Q: The target is a DUF1048 domain-containing protein from Actinomycetes, or possibly one domain of it: MGVQDIVEGKRQWRAHMARVKALPPDYRIVYKEIQRYVFKVGPVDLLDGSLLSGIIDFFEEGVAAGRGVLELVGDDVAAFCDGLIKDSRT

The starting design is a 75-residue minibinder: SLKEKFVKIGSNILYKYFKKNGINLSKKDAVLAVNAMFDMMPPELREDQTEKIEKEAKEGKASGIIALFKIFFGQ

Here is the predicted structure of the unmutated complex.
């Protein structure tokens, strides 16, 4: 890990957040709730850096399909996130 | 300041964890990485994350700082 790795990580995180900002407002609200939950419970043994990027991919697909964000996630953000974390353990 | 506390605690945890696991990371680079983590995380989460790693430092745990490392730098 050196300065170049830190610079690249910052660049990738900015790109990720730009994708979030391009989402419709209802999707952005739910994304921020997911982010808050993931940072709170952030299980070390499950995360390889792909969980949040997978969620943004899923959301972009839902937007393209004309779906509402609650149709994708349901009304319980924590339950949605717990399901994804459980599946990523396999 | 909040950032100074986070960086001091977090860089020490990160450095010790990587050293214990045989991963080459200098103390200087641990400080730089943890500074970046603080700036990159959503501002509204900074206080809670600092409290989390402060509690974990007292318990000898690294899970909070390693989760942040994986989120921001684990590709």
């Amino acid at each position: 890990m050196g300065v170049q790795d830190i610079v690249e990580g910052k660049r990738q995180w900015r790109a990720h957040m730009a994708r979030v900002k391009a989402l419709p407002p209802d999707y952005r609200i739910v994304y921020k709730e997911i982010q808050r939950y993931v940072f709170k419970v952030g299980p070390v043994d499950l995360l390889d850096g792909s969980l949040l990027s997978g969620i943004i991919d899923f959301f972009e697909e839902g937007v393209a399909a004309g779906r509402g964000v609650l149709e994708l996630v349901g009304d319980d953000v924590a339950a949605f996130c717990d399901g994804l974390i459980k599946d990523s353990r396999t | 300041s909040l950032k100074e506390k986070f960086v001091k605690i977090g860089s020490n945890i990160l450095y010790k964890y990587f050293k214990k696991n045989g991963i080459n990371l200098s103390k200087k680079d641990a400080v730089l990485a943890v500074n970046a983590m603080f700036d990159m995380m959503p501002p509204e989460l900074r206080e809670d994350q600092t409290e989390k790693i402060e509690k974990e430092a007292k318990e000898g745990k690294a899970s909070g700082i390693i989760a942040l490392f994986k989120i921001f730098f684990g590709q």

Where does it sit?

A: It covers the target's N-terminal stretch through W13, a helix bearing Q35, R36, F39 and K40, and the loop around V44. All structures and binding outcomes here are computational predictions, not measured results. Mutated residues are always the binder's, and the residues they touch are the target's.

Q: The first variant has D29L, in helix 2, and G74P, in the tail. D29 grazes target M1, G2 and I6, and G74 grazes target D48 and G49. What is the expected outcome?

A: Binding is likely improved, and this becomes the reference for further mutations. L29 rests against M1, G2 and V3, and P74 against G49. Added nonpolar contact or a stiffer tail may help, but neither mutation is tested alone.

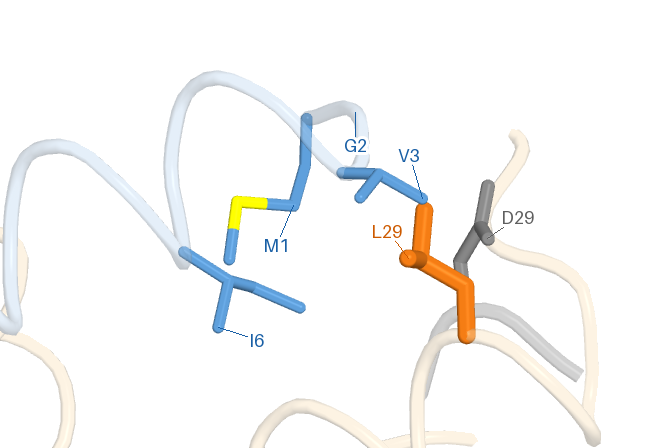
D29L beside target M1, G2, V3 and I6, with the old side chain gray, the new one orange and target residues blue. These views use one predicted model apiece and draw its polar contacts as dashes; the text follows the consensus of the predictions, so the two can differ.

Q: Binder L25 touches M1, A36 touches K10, and E44 forms a salt bridge with K32. Do L25Y, A36L and E44L reduce affinity?

A: Yes, predicted affinity falls sharply. Y25 keeps M1, L36 shifts to I6, and L44 has no stable partner. Binder K52 and K70 lose hydrogen bonds to the target backbone, so lost polar contacts may be responsible.

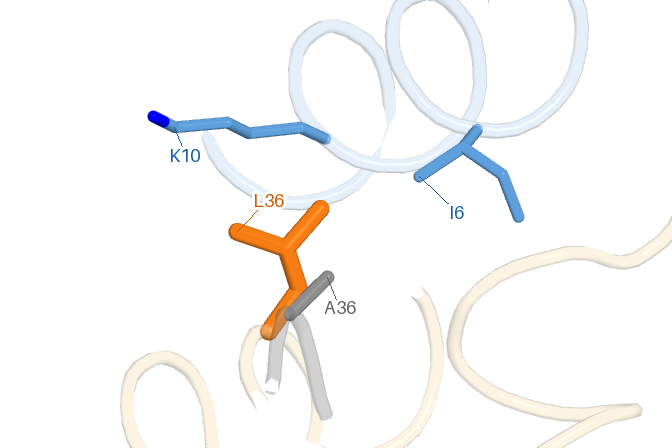
A36L with target I6 and K10.

Q: E44 in helix 3 pairs with K32, while S63 in helix 4 skims V44. Do E44D and S63E make a better binder?

A: No, it is predicted to be about the same, so the reference stays. D44 pairs with both K32 and R36, and E63 meets V44, but binder A67 leaves target G42. The gains and loss may offset each other.

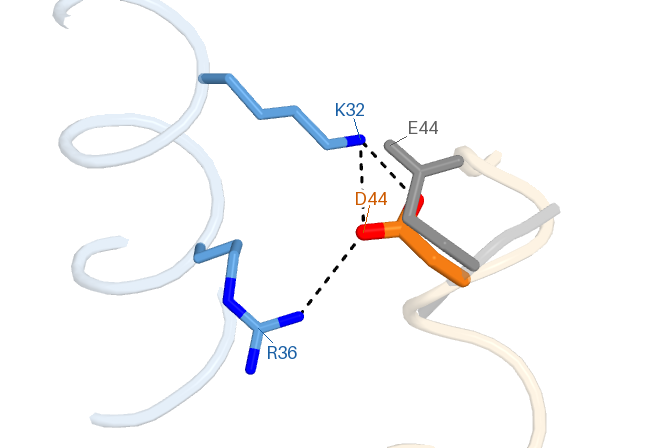
E44D with target K32 and R36.

Q: L29 contacts M1, G2 and V3, loop residue P42 contacts Q35 and F39, and E44 pairs with K32. What is expected from L29D, P42S and E44D?

A: Binding is likely improved, making this the reference, with P74 retained. The restored D29 only brushes the target and S42 has no steady partner, but binder D44 and D48 both form salt bridges with target R36. Removing proline may let helix 3 settle against this basic patch, though no mutation is isolated.

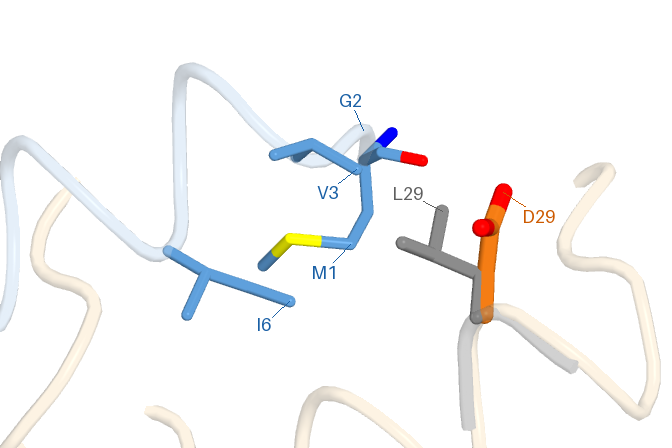
L29D with target M1, G2, V3 and I6.

Q: A67 touches V44 and L47, K70 hydrogen-bonds to V44's backbone, and F73 covers M1, I6 and G9. Do A67G, K70M and F73V lower affinity?

A: Yes, modelled affinity drops steeply. G67 and V73 hardly reach the target, and M70 touches L47 without the hydrogen bond. The smaller side chains probably leave gaps, and glycine may loosen helix 4.

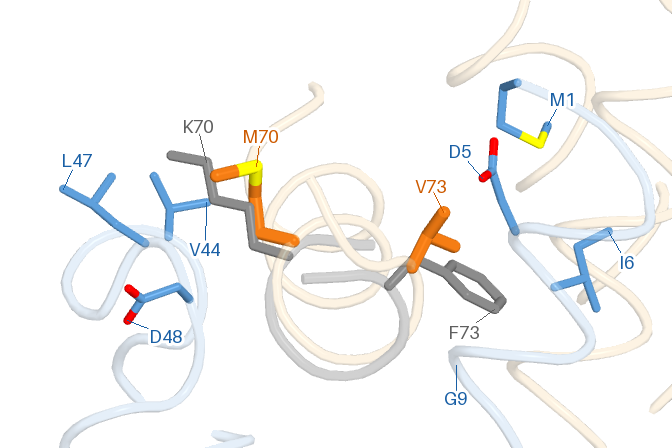
F73V and K70M with target M1, I6, G9, V44 and L47.

Q: Binder D44 pairs with R36, binder D48 with R36 and K40, and P74 grazes Q12. Do D44E, D48K and P74L improve the binder?

A: No, it is predicted to be far worse. The variant cannot be placed reliably, so its contacts are unknown. Lysine facing target R36 and K40 would plausibly turn attraction into repulsion.

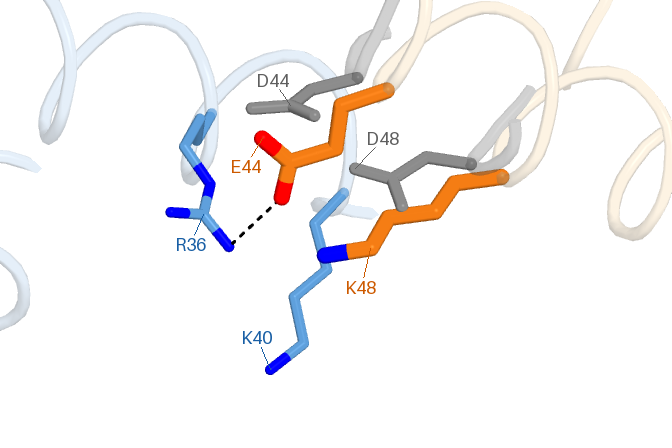
D48K and D44E with target R36 and K40.

Q: L25 touches M1; L45 lies against Q35, R36 and F39; I71 meets W13, F39 and L47. How should L25Y, L45Q and I71F compare with the reference?

A: Binding is likely much impaired. Y25 hydrogen-bonds to M1's backbone, Q45 bonds to Q35 but leaves R36, and F71 adds G49 and L52. However, binder S63, I66 and K70 all lose target V44, suggesting that the bulkier ring may displace helix 4.

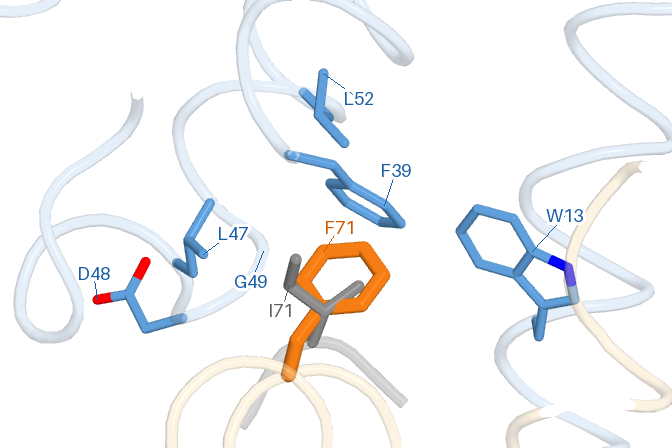
I71F with target W13, F39, L47, G49 and L52.

Q: L32 lightly contacts V3 and I6, and I71 sits among W13, F39 and L47. Do L32W and I71M weaken binding?

A: Yes, computed affinity decreases greatly. W32 rests on V3 and I6, M71 trades W13 for L52, and binder S63 and F73 lose target V44 and M1, respectively. The new shapes may unsettle the surrounding fit.

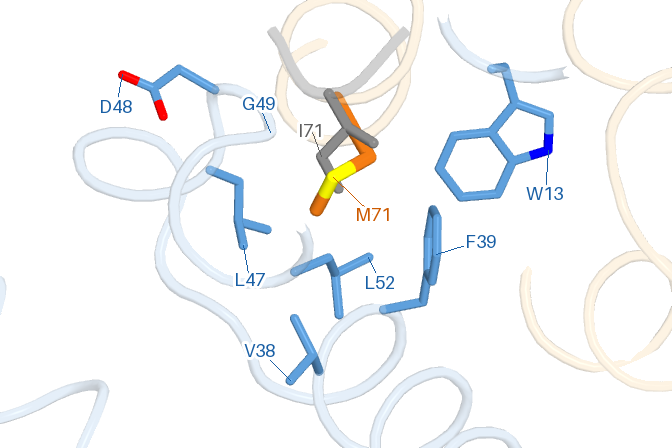
I71M with target W13, F39, L47 and L52.

Q: In helix 3, L45 contacts Q35, R36 and F39, and D48 pairs with R36 and K40. Is the binder better with L45Y and D48L?

A: No, the prediction is much worse. Y45 loses F39, and L48 finds no lasting contact. Leucine cannot form salt bridges, so the variant probably sacrifices both charge pairing and hydrophobic fit.

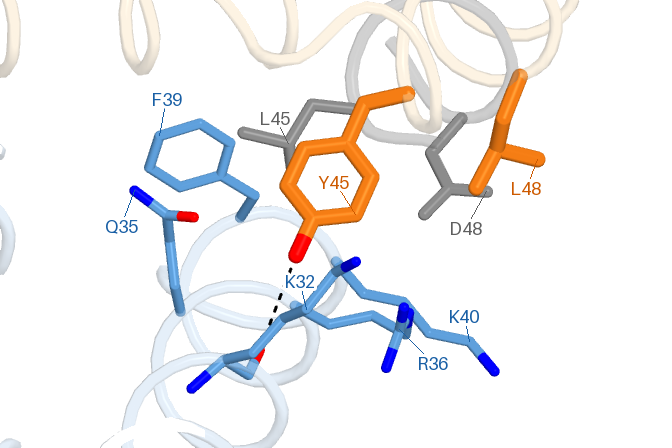
L45Y and D48L with target Q35, R36, F39 and K40.

Q: L32 skims V3 and I6, and L68 in helix 4 leans on F39. What is the forecast for L32I and L68Q?

A: Binding is likely far weaker than the reference's. I32 contacts I6 and Q68 still meets F39, while binder D48 no longer nestles against target K40. Burying a polar amide beside the phenyl ring may be costly even though contact persists.

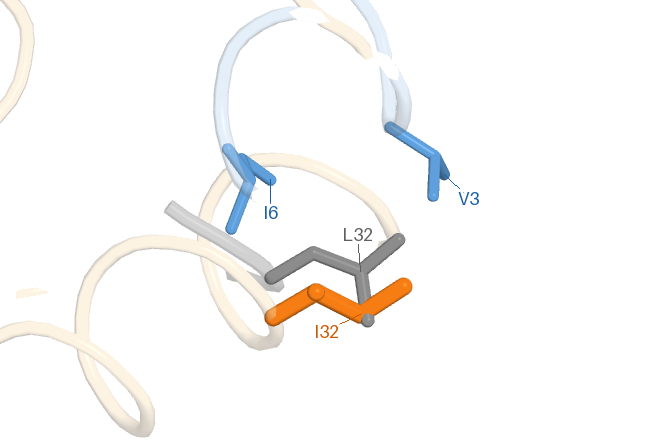
L32I with target V3 and I6.

Q: A36 grazes I6 and K10, K70 bonds to V44's backbone, and P74 brushes Q12. Do A36I, K70E and P74A reduce affinity?

A: Yes, by a large predicted margin. I36 contacts K10, but E70 loses the hydrogen bond, and both it and A74 make only glancing contact. E70 also brings negative charge near target D48, which may repel it.

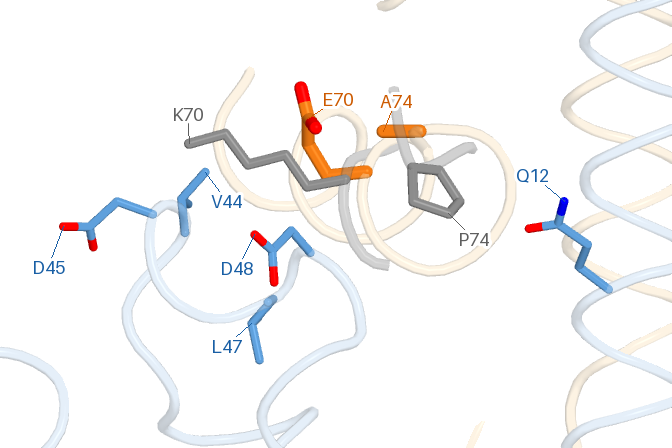
K70E and P74A with target Q12, V44, L47 and D48.

Q: A33 just reaches I6, S63 touches V44, and F72 spans W13 and F39. Do A33R, S63P and F72L give a better binder?

A: No, a far worse one in the model. R33 contacts M1 and I6 and P63 keeps V44, but L72 loses F39. Leucine may be too small to span both rings, and proline may disturb helix 4.

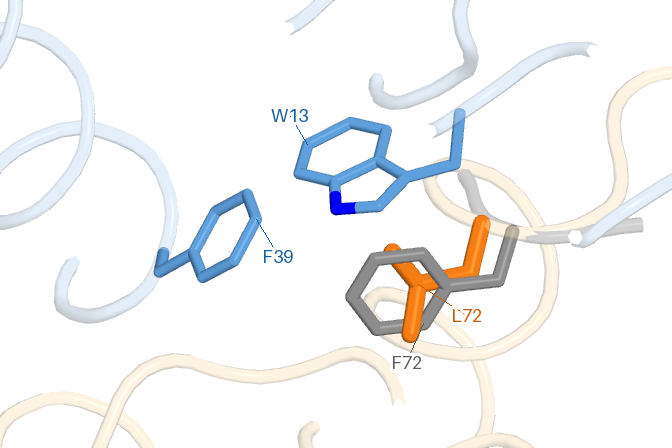
F72L with target W13 and F39.

Q: A36 grazes I6 and K10, Q49 lies against F39 and hydrogen-bonds to its backbone, and S63 touches V44. What is expected of A36S, Q49F and S63E?

A: Binding is likely severely impaired. S36 meets K10 and E63 keeps V44. F49 still touches F39, but neither it nor binder K52 bonds to that residue's backbone, which may explain the decline.

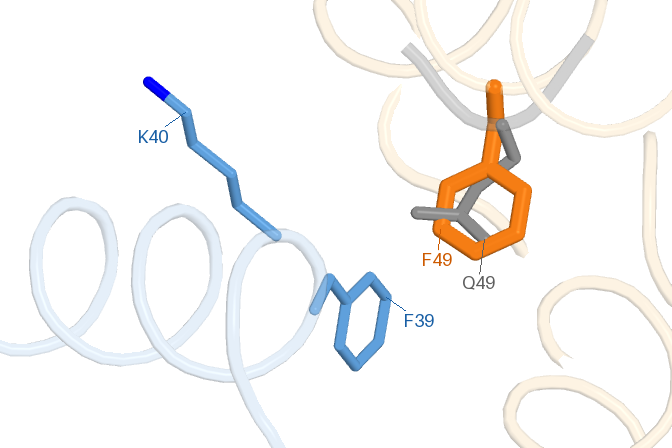
Q49F with target F39 and K40.

Q: L32 brushes V3 and I6. M40 rests on K10 and W13, with a backbone hydrogen bond to W13, and F72 contacts W13 and F39. Do L32I, M40Q and F72I cost affinity?

A: Yes, predicted affinity falls heavily, and no dependable bound arrangement emerges. With no contacts to inspect, one can only infer that changing both hydrophobic neighbors weakens the packing around target W13.

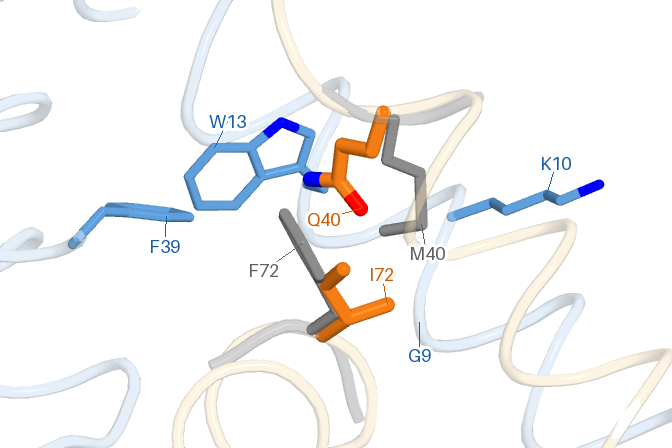
M40Q and F72I laid onto the reference's pose, with target G9, K10, W13 and F39.

Q: A33 grazes I6, L68 touches F39, and F73 covers M1, I6 and G9. Are A33M, L68V and F73L an improvement?

A: No, the binder is predicted to be worse. M33 reaches M1, G2 and I6, and V68 keeps F39, but L73 retains only I6. Binder L45 also leaves target R36. The added contacts apparently cannot make up for the smaller side chains.

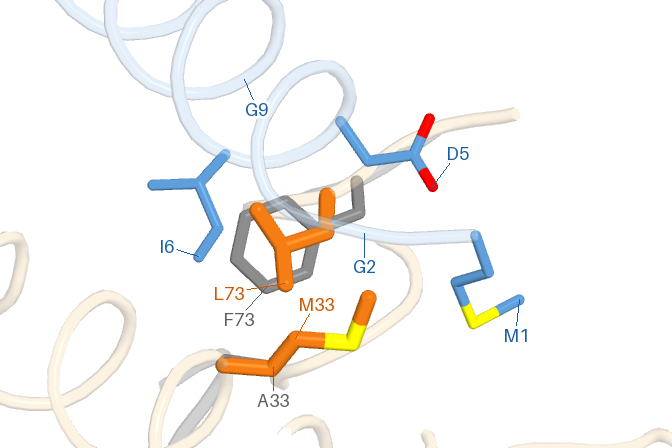
F73L and A33M with target M1, G2, I6 and G9.

Q: Loop residue I23 has no regular target partner, while Q49 touches F39 and bonds to its backbone. How should I23L and Q49F fare?

A: Binding is likely much poorer than the reference's. L23 stays off the interface, and F49 touches F39 without the bond. Binder S42 and D44 gain polar contacts, but binder D48 loses its salt bridge to R36, and K52 its bond to F39. Q49F is the likelier cause, though I23L could affect the fold.

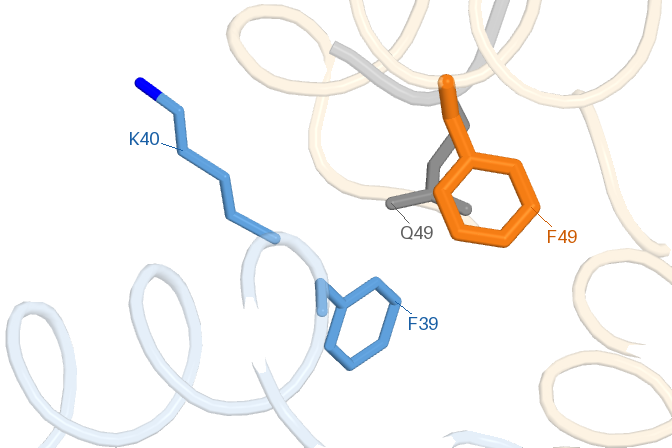
Q49F with target F39 and K40.

Q: A36 skims I6 and K10, binder D48 pairs with R36 and K40, and Q49 bonds to F39's backbone. Do A36D, D48Y and Q49Y lower affinity?

A: Yes, expected affinity is far lower. D36 gains a salt bridge with K10, and Y49 keeps the backbone bond, but Y48 merely rests on K40. Losing the acid at this basic patch is a plausible cause.

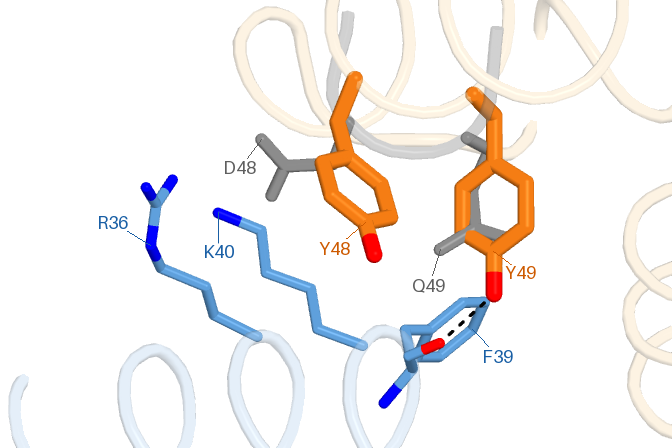
Q49Y and D48Y with target R36, F39 and K40.

Q: Which design comes out best overall?

A: The fourth variant, which differs from the start by P42S, E44D and G74P. It is predicted to bind far better than the starting design, with a confidently modelled interface. Its sequence is: SLKEKFVKIGSNILYKYFKKNGINLSKKDAVLAVNAMFDMMSPDLREDQTEKIEKEAKEGKASGIIALFKIFFPQ

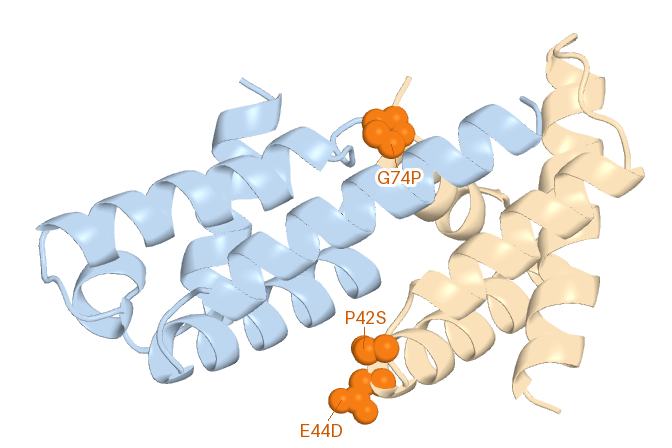
The final complex, with the target pale blue, the binder pale orange and the side chains that differ from the start as orange spheres.

Q: What does this target want from a binder?

A: The predictions favor a closely fitted hydrophobic center, with binder M40, L45, L68, I71 and F72 around target W13 and F39, and an aromatic F73 over target M1, I6 and G9. Beside it, they favor aspartates at binder positions 44 and 48, facing the target's basic R36 and K40 patch. They also favor hydrogen-bond donors, binder Q49, K52 and K70, reaching the target backbone, with helix 4 kept against target V44.

Because the mutations come in groups, each preference is an inference. Still, the predictions argue against removing the acid at binder position 48, giving up backbone hydrogen bonds, or making the central side chains smaller, bulkier or polar, even when new contacts appear elsewhere.